# Editing a minibinder against an RNA polymerase sigma factor

The target is an RNA polymerase sigma factor, or possibly one domain of it. The binding site is a mostly helical surface where aromatic side chains lie among charged ones.

Target sequence: MQSSKKDNLFSSAEGKLYNYKKIKAEIEKIDIDMQMIKNDYRGCSGVEIKEKTSKTYDIKSVIEIETEEKEKKIALKEKEKRHKELIIEKIDNAMKILSEEEKKIVQYKYFSSSRTSWEYVGRMIGFSASKCKQMRFDIIDKIKGLL

Starting binder, 94 residues: SGALQAEIARKLVELRGTYEEARRLIKQAIEQVKKDGKLSEAQKRAEIADLRQILKNVENKYNAVLAKPGDPNYLQMIEDVIDQIEVRIYHLKQ

Structure prediction before any mutation:
Amino acid sequence: MQSSKKDNLFSSAEGKLYNYKKIKAEIEKIDIDMQMIKNDYRGCSGVEIKEKTSKTYDIKSVIEIETEEKEKKIALKEKEKRHKELIIEKIDNAMKILSEEEKKIVQYKYFSSSRTSWEYVGRMIGFSASKCKQMRFDIIDKIKGLL
Amino acid sequence: SGALQAEIARKLVELRGTYEEARRLIKQAIEQVKKDGKLSEAQKRAEIADLRQILKNVENKYNAVLAKPGDPNYLQMIEDVIDQIEVRIYHLKQ
């Protein structure tokens, strides 16, 4: 078994865990962006009123083009969102095999909004920094193949 | 990789006064990571000894920066280098 391949998998797993919170925020942003697109009807209710008093053929063609453009934008965003959701689902699934103490190490070290020291992680969990580092090696070795 | 080596070198340039020595030590650590596939137990022990010497030198630089008012970004960069070396030692001992 190649040790360099294992080292790459270890580093890749840590990178994915470090990005977990950012990816979750990006999913929320995509949902907001899609709602803004859906709510931008450019006066569709006003168009319905004017259709009773004006030529409807030109107005209907504009509405159809705008609807198709919105649907294409939303579909692209849904595809992007699904890709990010799958990344999160892999991490969440991998977390299931960890003990509660191991989950806390991942949460304080990787899921925080800023880089944290091992001394900080140890203080928050009640272990020494050295013990947390050892547990981290065990954690990443357990889950790297699932990410 | 070359990108990782370049990033470590950039971060260590800001350590002042020992740039070329620190850069050589980090290049050495990166090259050892790249060469781990088919090492004998004797070669692994030799690499661990080299990495521990590099680690001691980087820790000494960290402590010197910590003892003076310093930029938290420097301390974080040195902590990241220390962690990478420790990860490499862990894999060599497996």
């Amino acid at each position: 078994m190649q040790s360099s391949k294992k080292d790459n998998l270890f580093s890749s797993a840590e990178g994915k865990l470090y990005n977990y919170k950012k990816i979750k925020a990006e999913i929320e942003k995509i949902d907001i962006d899609m709602q803004m697109i859906k709510n931008d009807y450019r006066g569709c209710s006003g168009v319905e009123i004017k259709e009773k008093t004006s030529k409807t053929y030109d107005i209907k063609s504009v509405i159809e083009i705008e609807t198709e453009e919105k649907e294409k934008k939303i579909a692209l965003k849904e595809k992007e969102k699904r890709h990010k959701e799958l990344i999160i689902e892999k991490i969440d699934n991998a977390m299931k095999i960890l003990s509660e103490e191991e989950k806390k190490i991942v949460q304080y070290k990787y899921f925080s909004s800023s880089r944290t020291s091992w001394e900080y992680v140890g203080r928050m969990i009640g272990f020494s920094a050295s013990k947390c580092k050892q547990m981290r090696f065990d954690i990443i070795d357990k889950i790297k193949g699932l990410l | 990789s070359g990108a990782l080596q370049a990033e470590i070198a950039r971060k260590l340039v800001e350590l002042r006064g020992t740039y070329e020595e620190a850069r050589r030590l980090i290049k050495q650590a990166i090259e050892q990571v790249k060469k781990d596939g088919k090492l004998s137990e004797a070669q692994k022990r030799a690499e661990i000894a080299d990495l521990r010497q590099i680690l001691k030198n980087v820790e000494n630089k960290y402590n010197a920066v910590l003892a003076k008012p310093g930029d938290p970004n420097y301390l974080q960069m040195i902590e990241d280098v220390i962690d990478q070396i420790e990860v490499r030692i862990y894999h060599l001992k497996q």

At the start, the binder's third helix lies against target Phe10 and Phe137, with polar contacts to target Asp7, Arg115, Trp118, Lys133, Arg136 and Asp141. All structures and outcomes here come from computation, not from experiment. Each variant is made from, and compared with, the best design so far, called the working design.

## 1. V87F

What is the verdict on V87F: tighter, looser or the same binding?

Prediction: Looser. Binder Val87, in helix 3, rests against target Phe10 and Phe137. With phenylalanine there, the binder cannot be placed reliably, which suggests that the ring is too bulky for this spot.

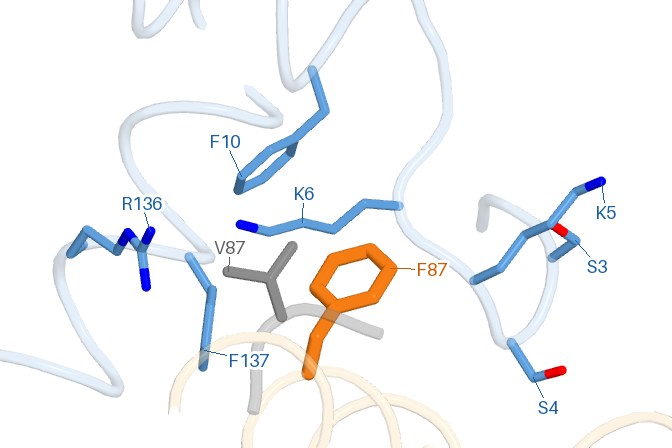
V87F near target Phe10, Arg136 and Phe137, with the old side chain gray, the new one orange and target residues blue. These views use one predicted model apiece and draw its polar contacts as dashes; only those that persist from model to model count as bonds in the text.

## 2. V33I+E86I

Is V33I+E86I neutral as far as binding goes?

Prediction: No, it is detrimental. Binder Val33, in helix 1, only grazes target Ser4, while Glu86 in helix 3 forms a salt bridge with target Lys133. The variant has no dependable pose. Isoleucine cannot keep that bridge, a plausible cause, though the edits are not separated.

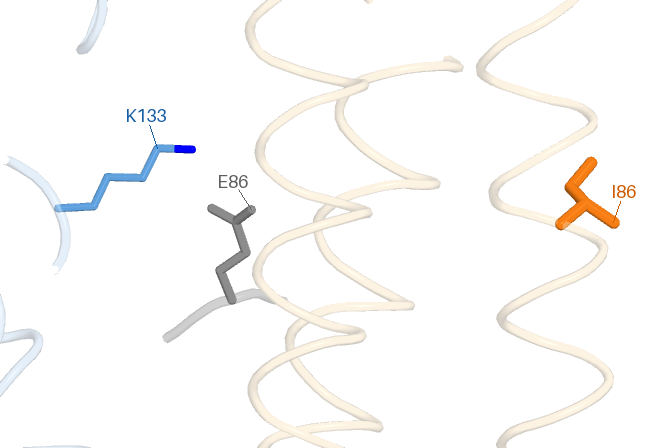
E86I beside target Lys133, with the variant overlaid on the earlier pose.

## 3. D36H+Y90F

Would D36H+Y90F count as affinity-maturing?

Prediction: No, it erodes affinity. Binder Asp36 sits in a loop without lasting target contact. Tyr90, in helix 3, lies against target Phe137 and Asp141 and hydrogen-bonds to the latter. No clear binding mode emerges, perhaps because phenylalanine lacks the hydroxyl, although the loop edit may contribute.

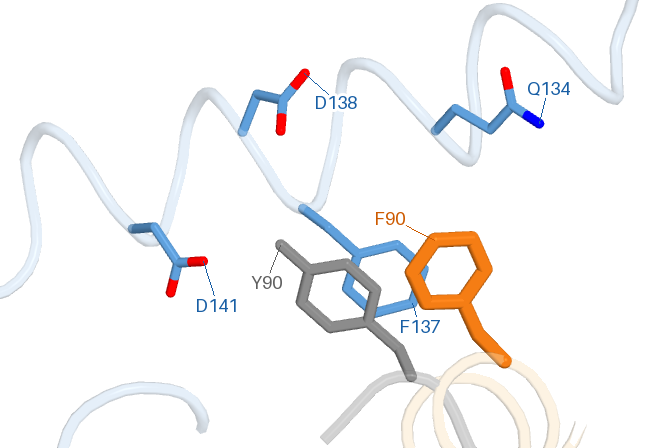
Y90F near target Phe137 and Asp141.

## 4. Q5L+Q32E

With Q5L+Q32E, does the binder become less sticky toward the target?

Prediction: No, it becomes stickier. Neither helix 1 position holds a target contact before or after, so direct contacts do not explain the gain. The pose shifts: binder Asp83 moves its salt bridge from target Arg136 to Lys109, gains a backbone hydrogen bond with Arg136 and escapes target Glu14's like charge. Binder Glu86 settles against target Lys133, while Arg88 loses its bridge to target Asp7. Both edits enter the working design.

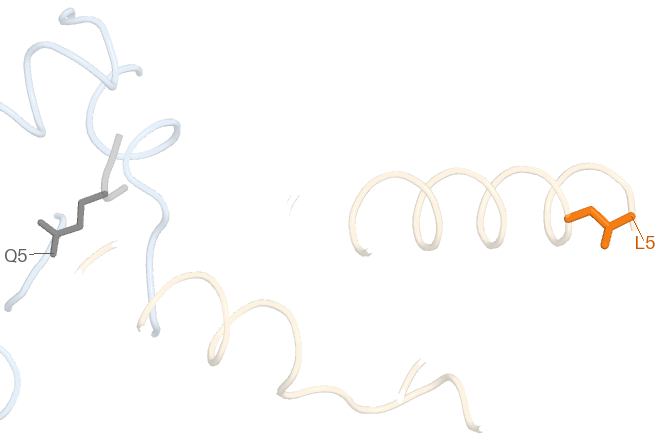
Q5L, with the earlier binder overlaid on the variant's pose and no target residue near enough to draw.

## 5. E47H+D83Y

With E47H+D83Y, is binding tightened or loosened?

Prediction: Greatly loosened, by the look of it. Binder Glu47, in helix 2, touches target Met1. Asp83, in helix 3, pairs with target Lys109 and hydrogen-bonds with Trp118 and Arg136. The variant's placement is uncertain. A large, uncharged tyrosine probably fits this polar network poorly, but either edit could be responsible.

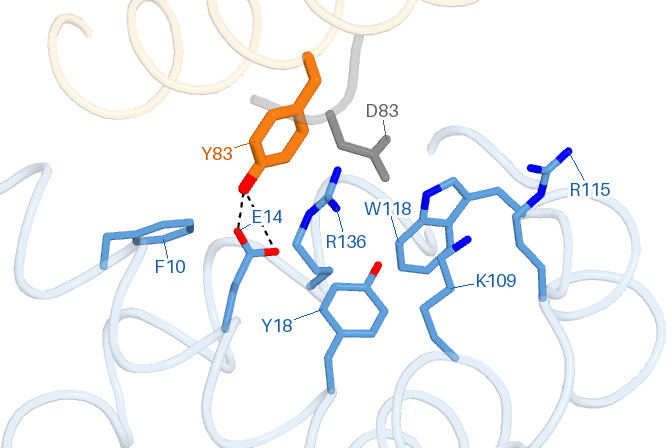
D83Y among target Lys109, Trp118 and Arg136.

## 6. Q76N+D80N

Tighter, looser or the same: how does Q76N+D80N bind?

Prediction: About the same. Both helix 3 positions face target Arg115. The shorter Asn76 only brushes it where Gln76 packed against it, and Asn80 replaces a salt bridge with a hydrogen bond. That charge pair seems dispensable. Neither edit is kept.

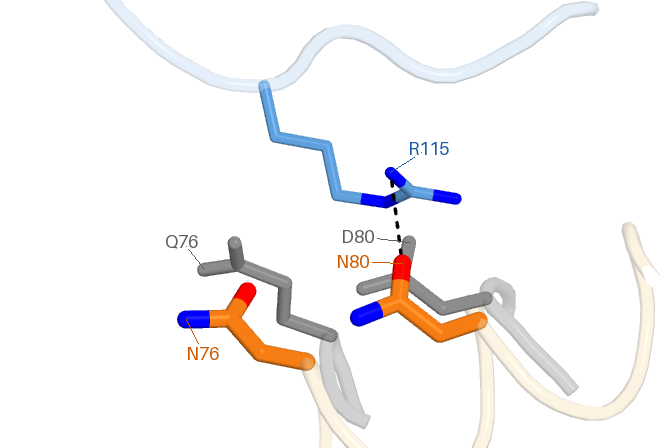
Q76N+D80N beside target Arg115.

## 7. V87I+I89V

As far as binding goes, is V87I+I89V a neutral change?

Prediction: No, it is highly beneficial. In the working design, binder Val87 leans on target Phe10, whereas Ile87 also reaches Arg136 and Phe137. Nearby position 89 makes no lasting contact either way. The pose shifts, and binder Lys11 and Glu14 gain salt bridges with target Glu119 and Lys133, respectively, although that glutamate also nears Glu119. Binder Asp83 loses its bridge to target Lys109 and its backbone bond with Arg136.

One extra carbon plausibly fills space that phenylalanine would overcrowd, but the credit belongs to the pair. Both edits are carried forward.

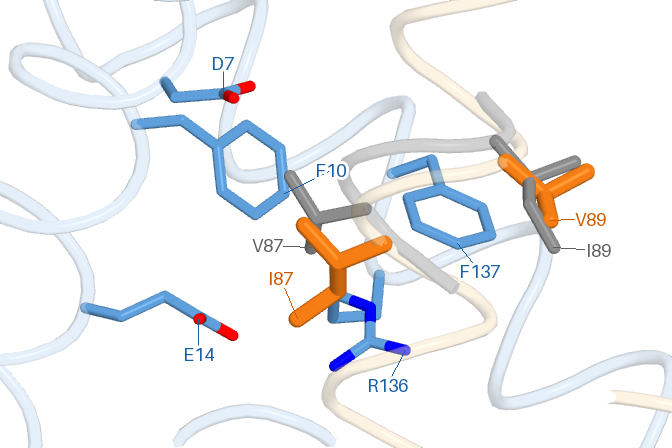
V87I+I89V with target Phe10, Arg136 and Phe137.

## 8. K11W

Would K11W be considered an affinity-maturing edit?

Prediction: No, affinity falls. Binder Lys11, in helix 1, forms a salt bridge with target Glu119, which tryptophan can only lie against. Binder Glu14 also loses its bridge to target Lys133, and Glu86 its packing there. Complementary charge appears more useful here than bulk.

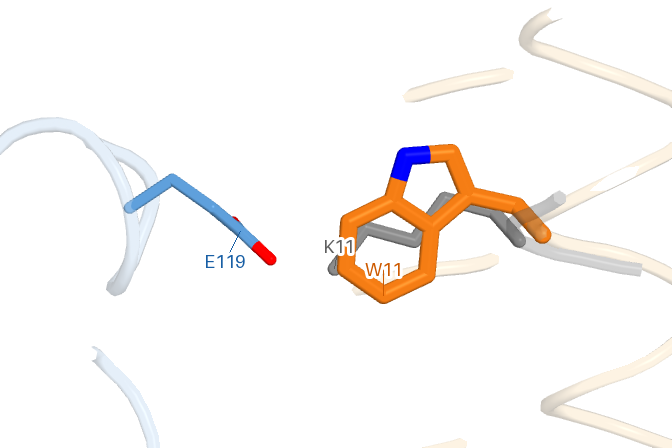
K11W beside target Glu119.

## 9. E79Q+Y90K

Does E79Q+Y90K make the binder less sticky toward the target?

Prediction: Yes, far less sticky. Binder Glu79, in helix 3, sits near the like charge of target Glu119, so neutralizing it looks harmless. Lysine at 90, however, removes the ring that meets target Phe137 and Asp141. That is the likelier cause, though no trustworthy pose is available to support it.

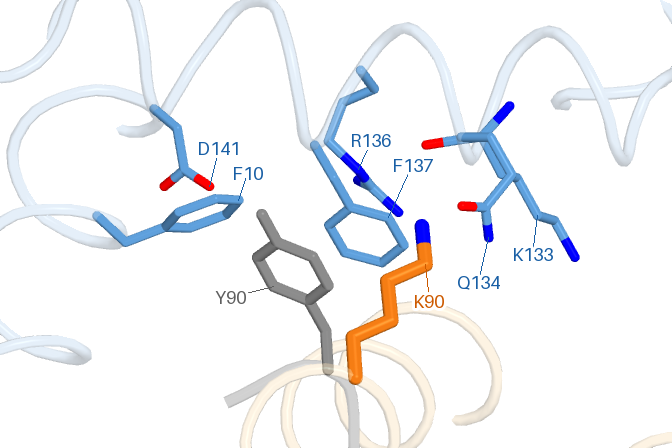
Y90K near target Phe137 and Asp141, with the variant overlaid on the earlier pose.

## 10. L51V+E79N

Does L51V+E79N tighten or loosen binding?

Prediction: Seemingly neither. In helix 2, binder Val51 grazes target Met1, where Leu51 had no lasting contact. Asn79 sheds the like-charge pairing with target Glu119 and just reaches Ser117, so that repulsion may cost little. The working design is unchanged.

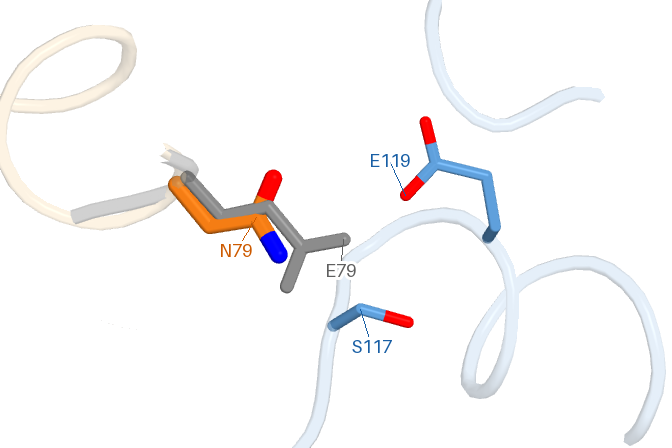
E79N near target Ser117 and Glu119.

## 11. E79K

Give a verdict on E79K: tighter, looser or the same binding?

Prediction: Much looser. Reversing the charge of binder Glu79 might seem to offer a salt bridge with target Glu119, yet the variant finds no reliable pose. The known contacts do not explain this result.

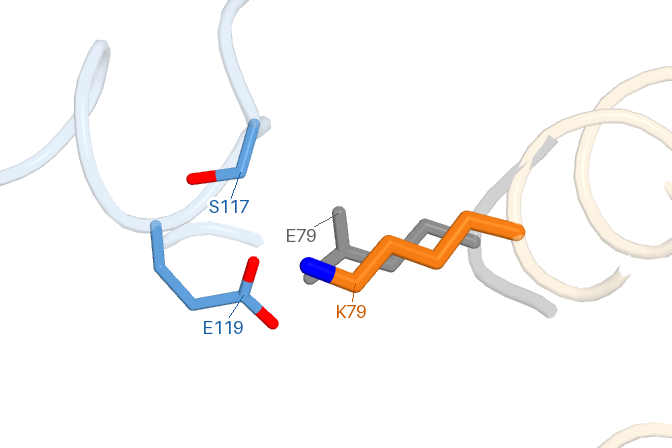
E79K near target Ser117 and Glu119.

## 12. Q76R+Y90A

Is Q76R+Y90A neutral for binding?

Prediction: No, it is strongly detrimental. Arginine puts a positive charge where binder Gln76 meets target Arg115, and alanine strips away the ring and hydroxyl that engage target Phe137 and Asp141. Either could explain why no convincing complex forms in the model.

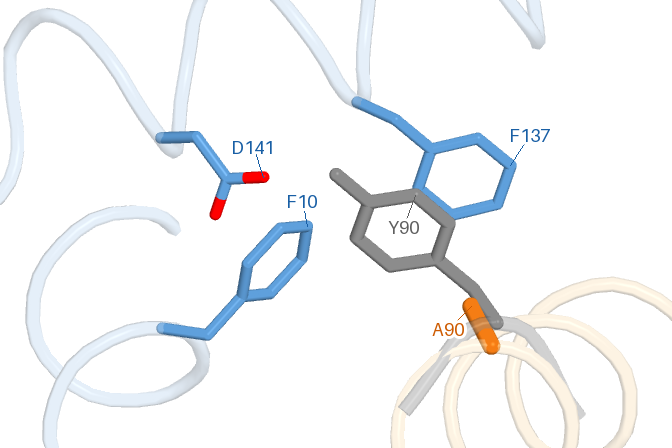
Y90A near target Phe10, Phe137 and Asp141, with the variant overlaid on the earlier pose.

## 13. Y90M

Does Y90M qualify as affinity-maturing?

Prediction: No, it erodes affinity sharply. Binder Met90 still touches target Phe137 but loses both the packing and the hydrogen bond with Asp141. Binder Glu86 also stops packing against target Lys133. This lone edit suggests that a flexible hydrophobic chain cannot stand in for tyrosine's ring and hydroxyl.

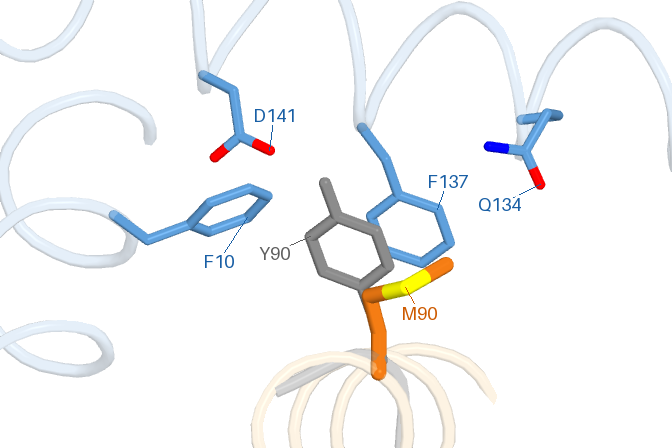
Y90M near target Phe137 and Asp141.

## 14. E47Y

With E47Y, is the binder less sticky toward the target?

Prediction: No, about equally sticky. Binder Glu47 now hydrogen-bonds to the backbone of target Met1, and tyrosine rests against that residue instead. The end of the target chain seems to accept either contact. The edit is not kept.

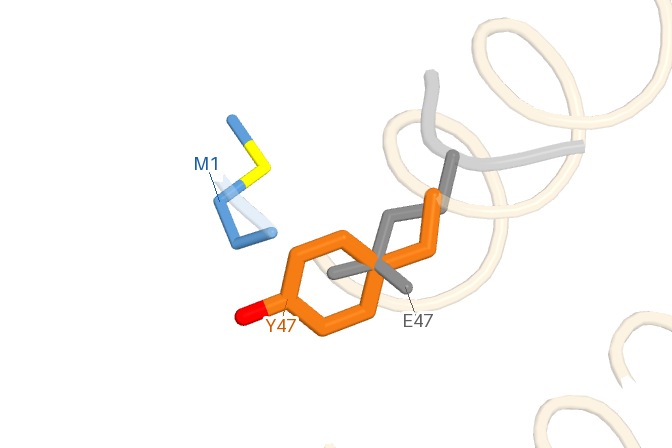
E47Y beside target Met1.

## 15. I82E+D83M

With I82E+D83M, is the hold on the target tightened or loosened?

Prediction: Greatly loosened, it appears. In helix 3, binder Ile82 skims target Lys133, while Asp83 bonds to target Trp118 and now bridges to Arg136. The variant has no settled pose. As with D83Y, losing the aspartate is a likely cause, but neither variant isolates it.

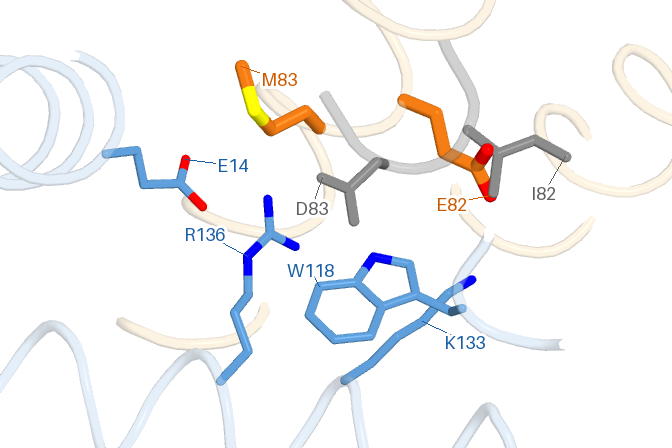
I82E+D83M near target Trp118, Lys133 and Arg136.

## 16. I54K+Y90R

What is the verdict on I54K+Y90R: tighter, looser or the same?

Prediction: Looser. In helix 2, binder Lys54 hydrogen-bonds to target Ser3, which Ile54 hardly reached. Arg90 keeps contact with target Phe137 but exchanges Asp141 for a salt bridge with Asp138. Binder Asp83 switches its bridge to target Lys109, and Ile87 leaves target Arg136. The new polar contacts apparently fail to make up for the tyrosine.

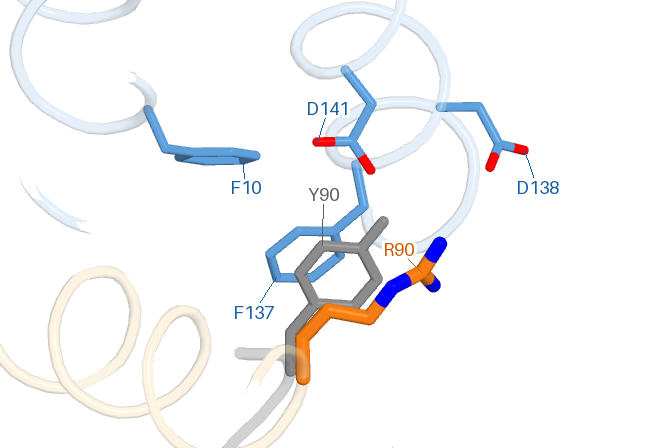
Y90R near target Phe137, Asp138 and Asp141.

## 17. R88P

Is R88P a neutral edit as far as binding goes?

Prediction: No, it is highly beneficial. Binder Arg88, late in helix 3, again bridges to target Asp7 in the working design, and proline packs against Asp7 instead. In helix 2, binder Asp50 gains hydrogen bonds to target Ser4, and Ile54 settles onto target Ser3. Binder Asp83 moves away from target Glu14, while its bridge and Ile87's packing with target Arg136 are lost.

Proline usually disrupts helices, but near this helix's end it may allow an adjustment that brings helix 2 closer. The edit is kept.

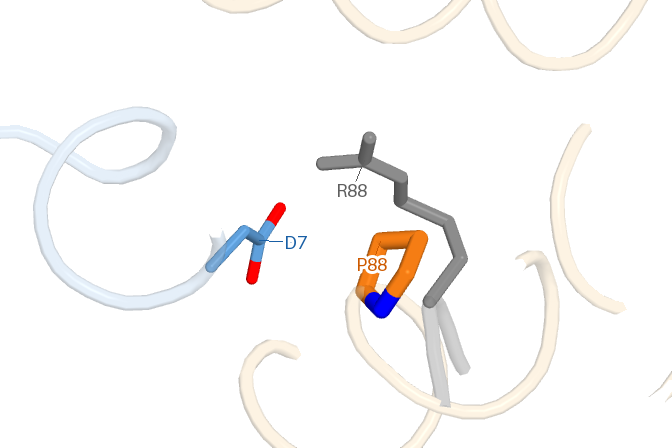
R88P beside target Asp7.

## The final design

The best design carries Q5L+Q32E+V87I+R88P+I89V. It is predicted to bind far better than the start, with a confidently modelled interface.

Final sequence: SGALLAEIARKLVELRGTYEEARRLIKQAIEEVKKDGKLSEAQKRAEIADLRQILKNVENKYNAVLAKPGDPNYLQMIEDVIDQIEIPVYHLKQ

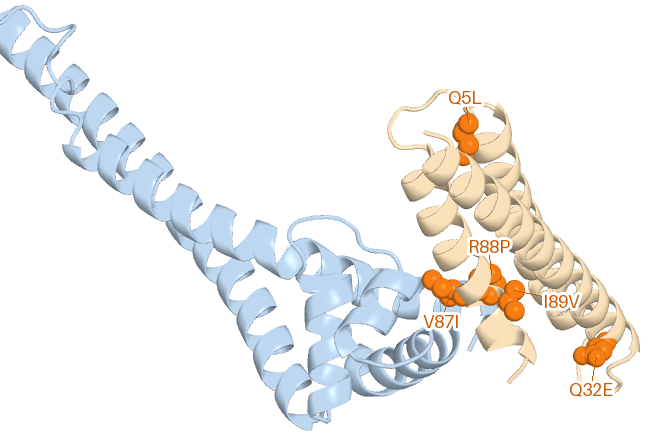
The final complex, with the target pale blue, the binder pale orange and side chains that differ from the start as orange spheres.

## What this target wants from a binder

The predictions favor an interface carried by helix 3. Binder Ile87, Tyr90 and His91 gather around target Phe10, with Tyr90 also engaging target Phe137 and Asp141. Position 87 appears to suit a medium, branched hydrophobic side chain, 88 favors proline over arginine, and 90 favors tyrosine.

Around this core, they favor acidic residues at binder 83, facing target Lys109 and Trp118, and at 86, facing target Lys133 and Arg136. Binder Lys11 supplies a positive charge for target Glu119, while Asp50 and Ile54 meet target Ser3 and Ser4. Binder positions 47, 76 and 80 tolerate some uncharged replacements.

The predictions argue against phenylalanine at binder 87, tryptophan at 11, lysine at 79 and replacing Tyr90. On the weaker evidence of paired edits, they also argue against giving up the acidic side chains at 83 and 86.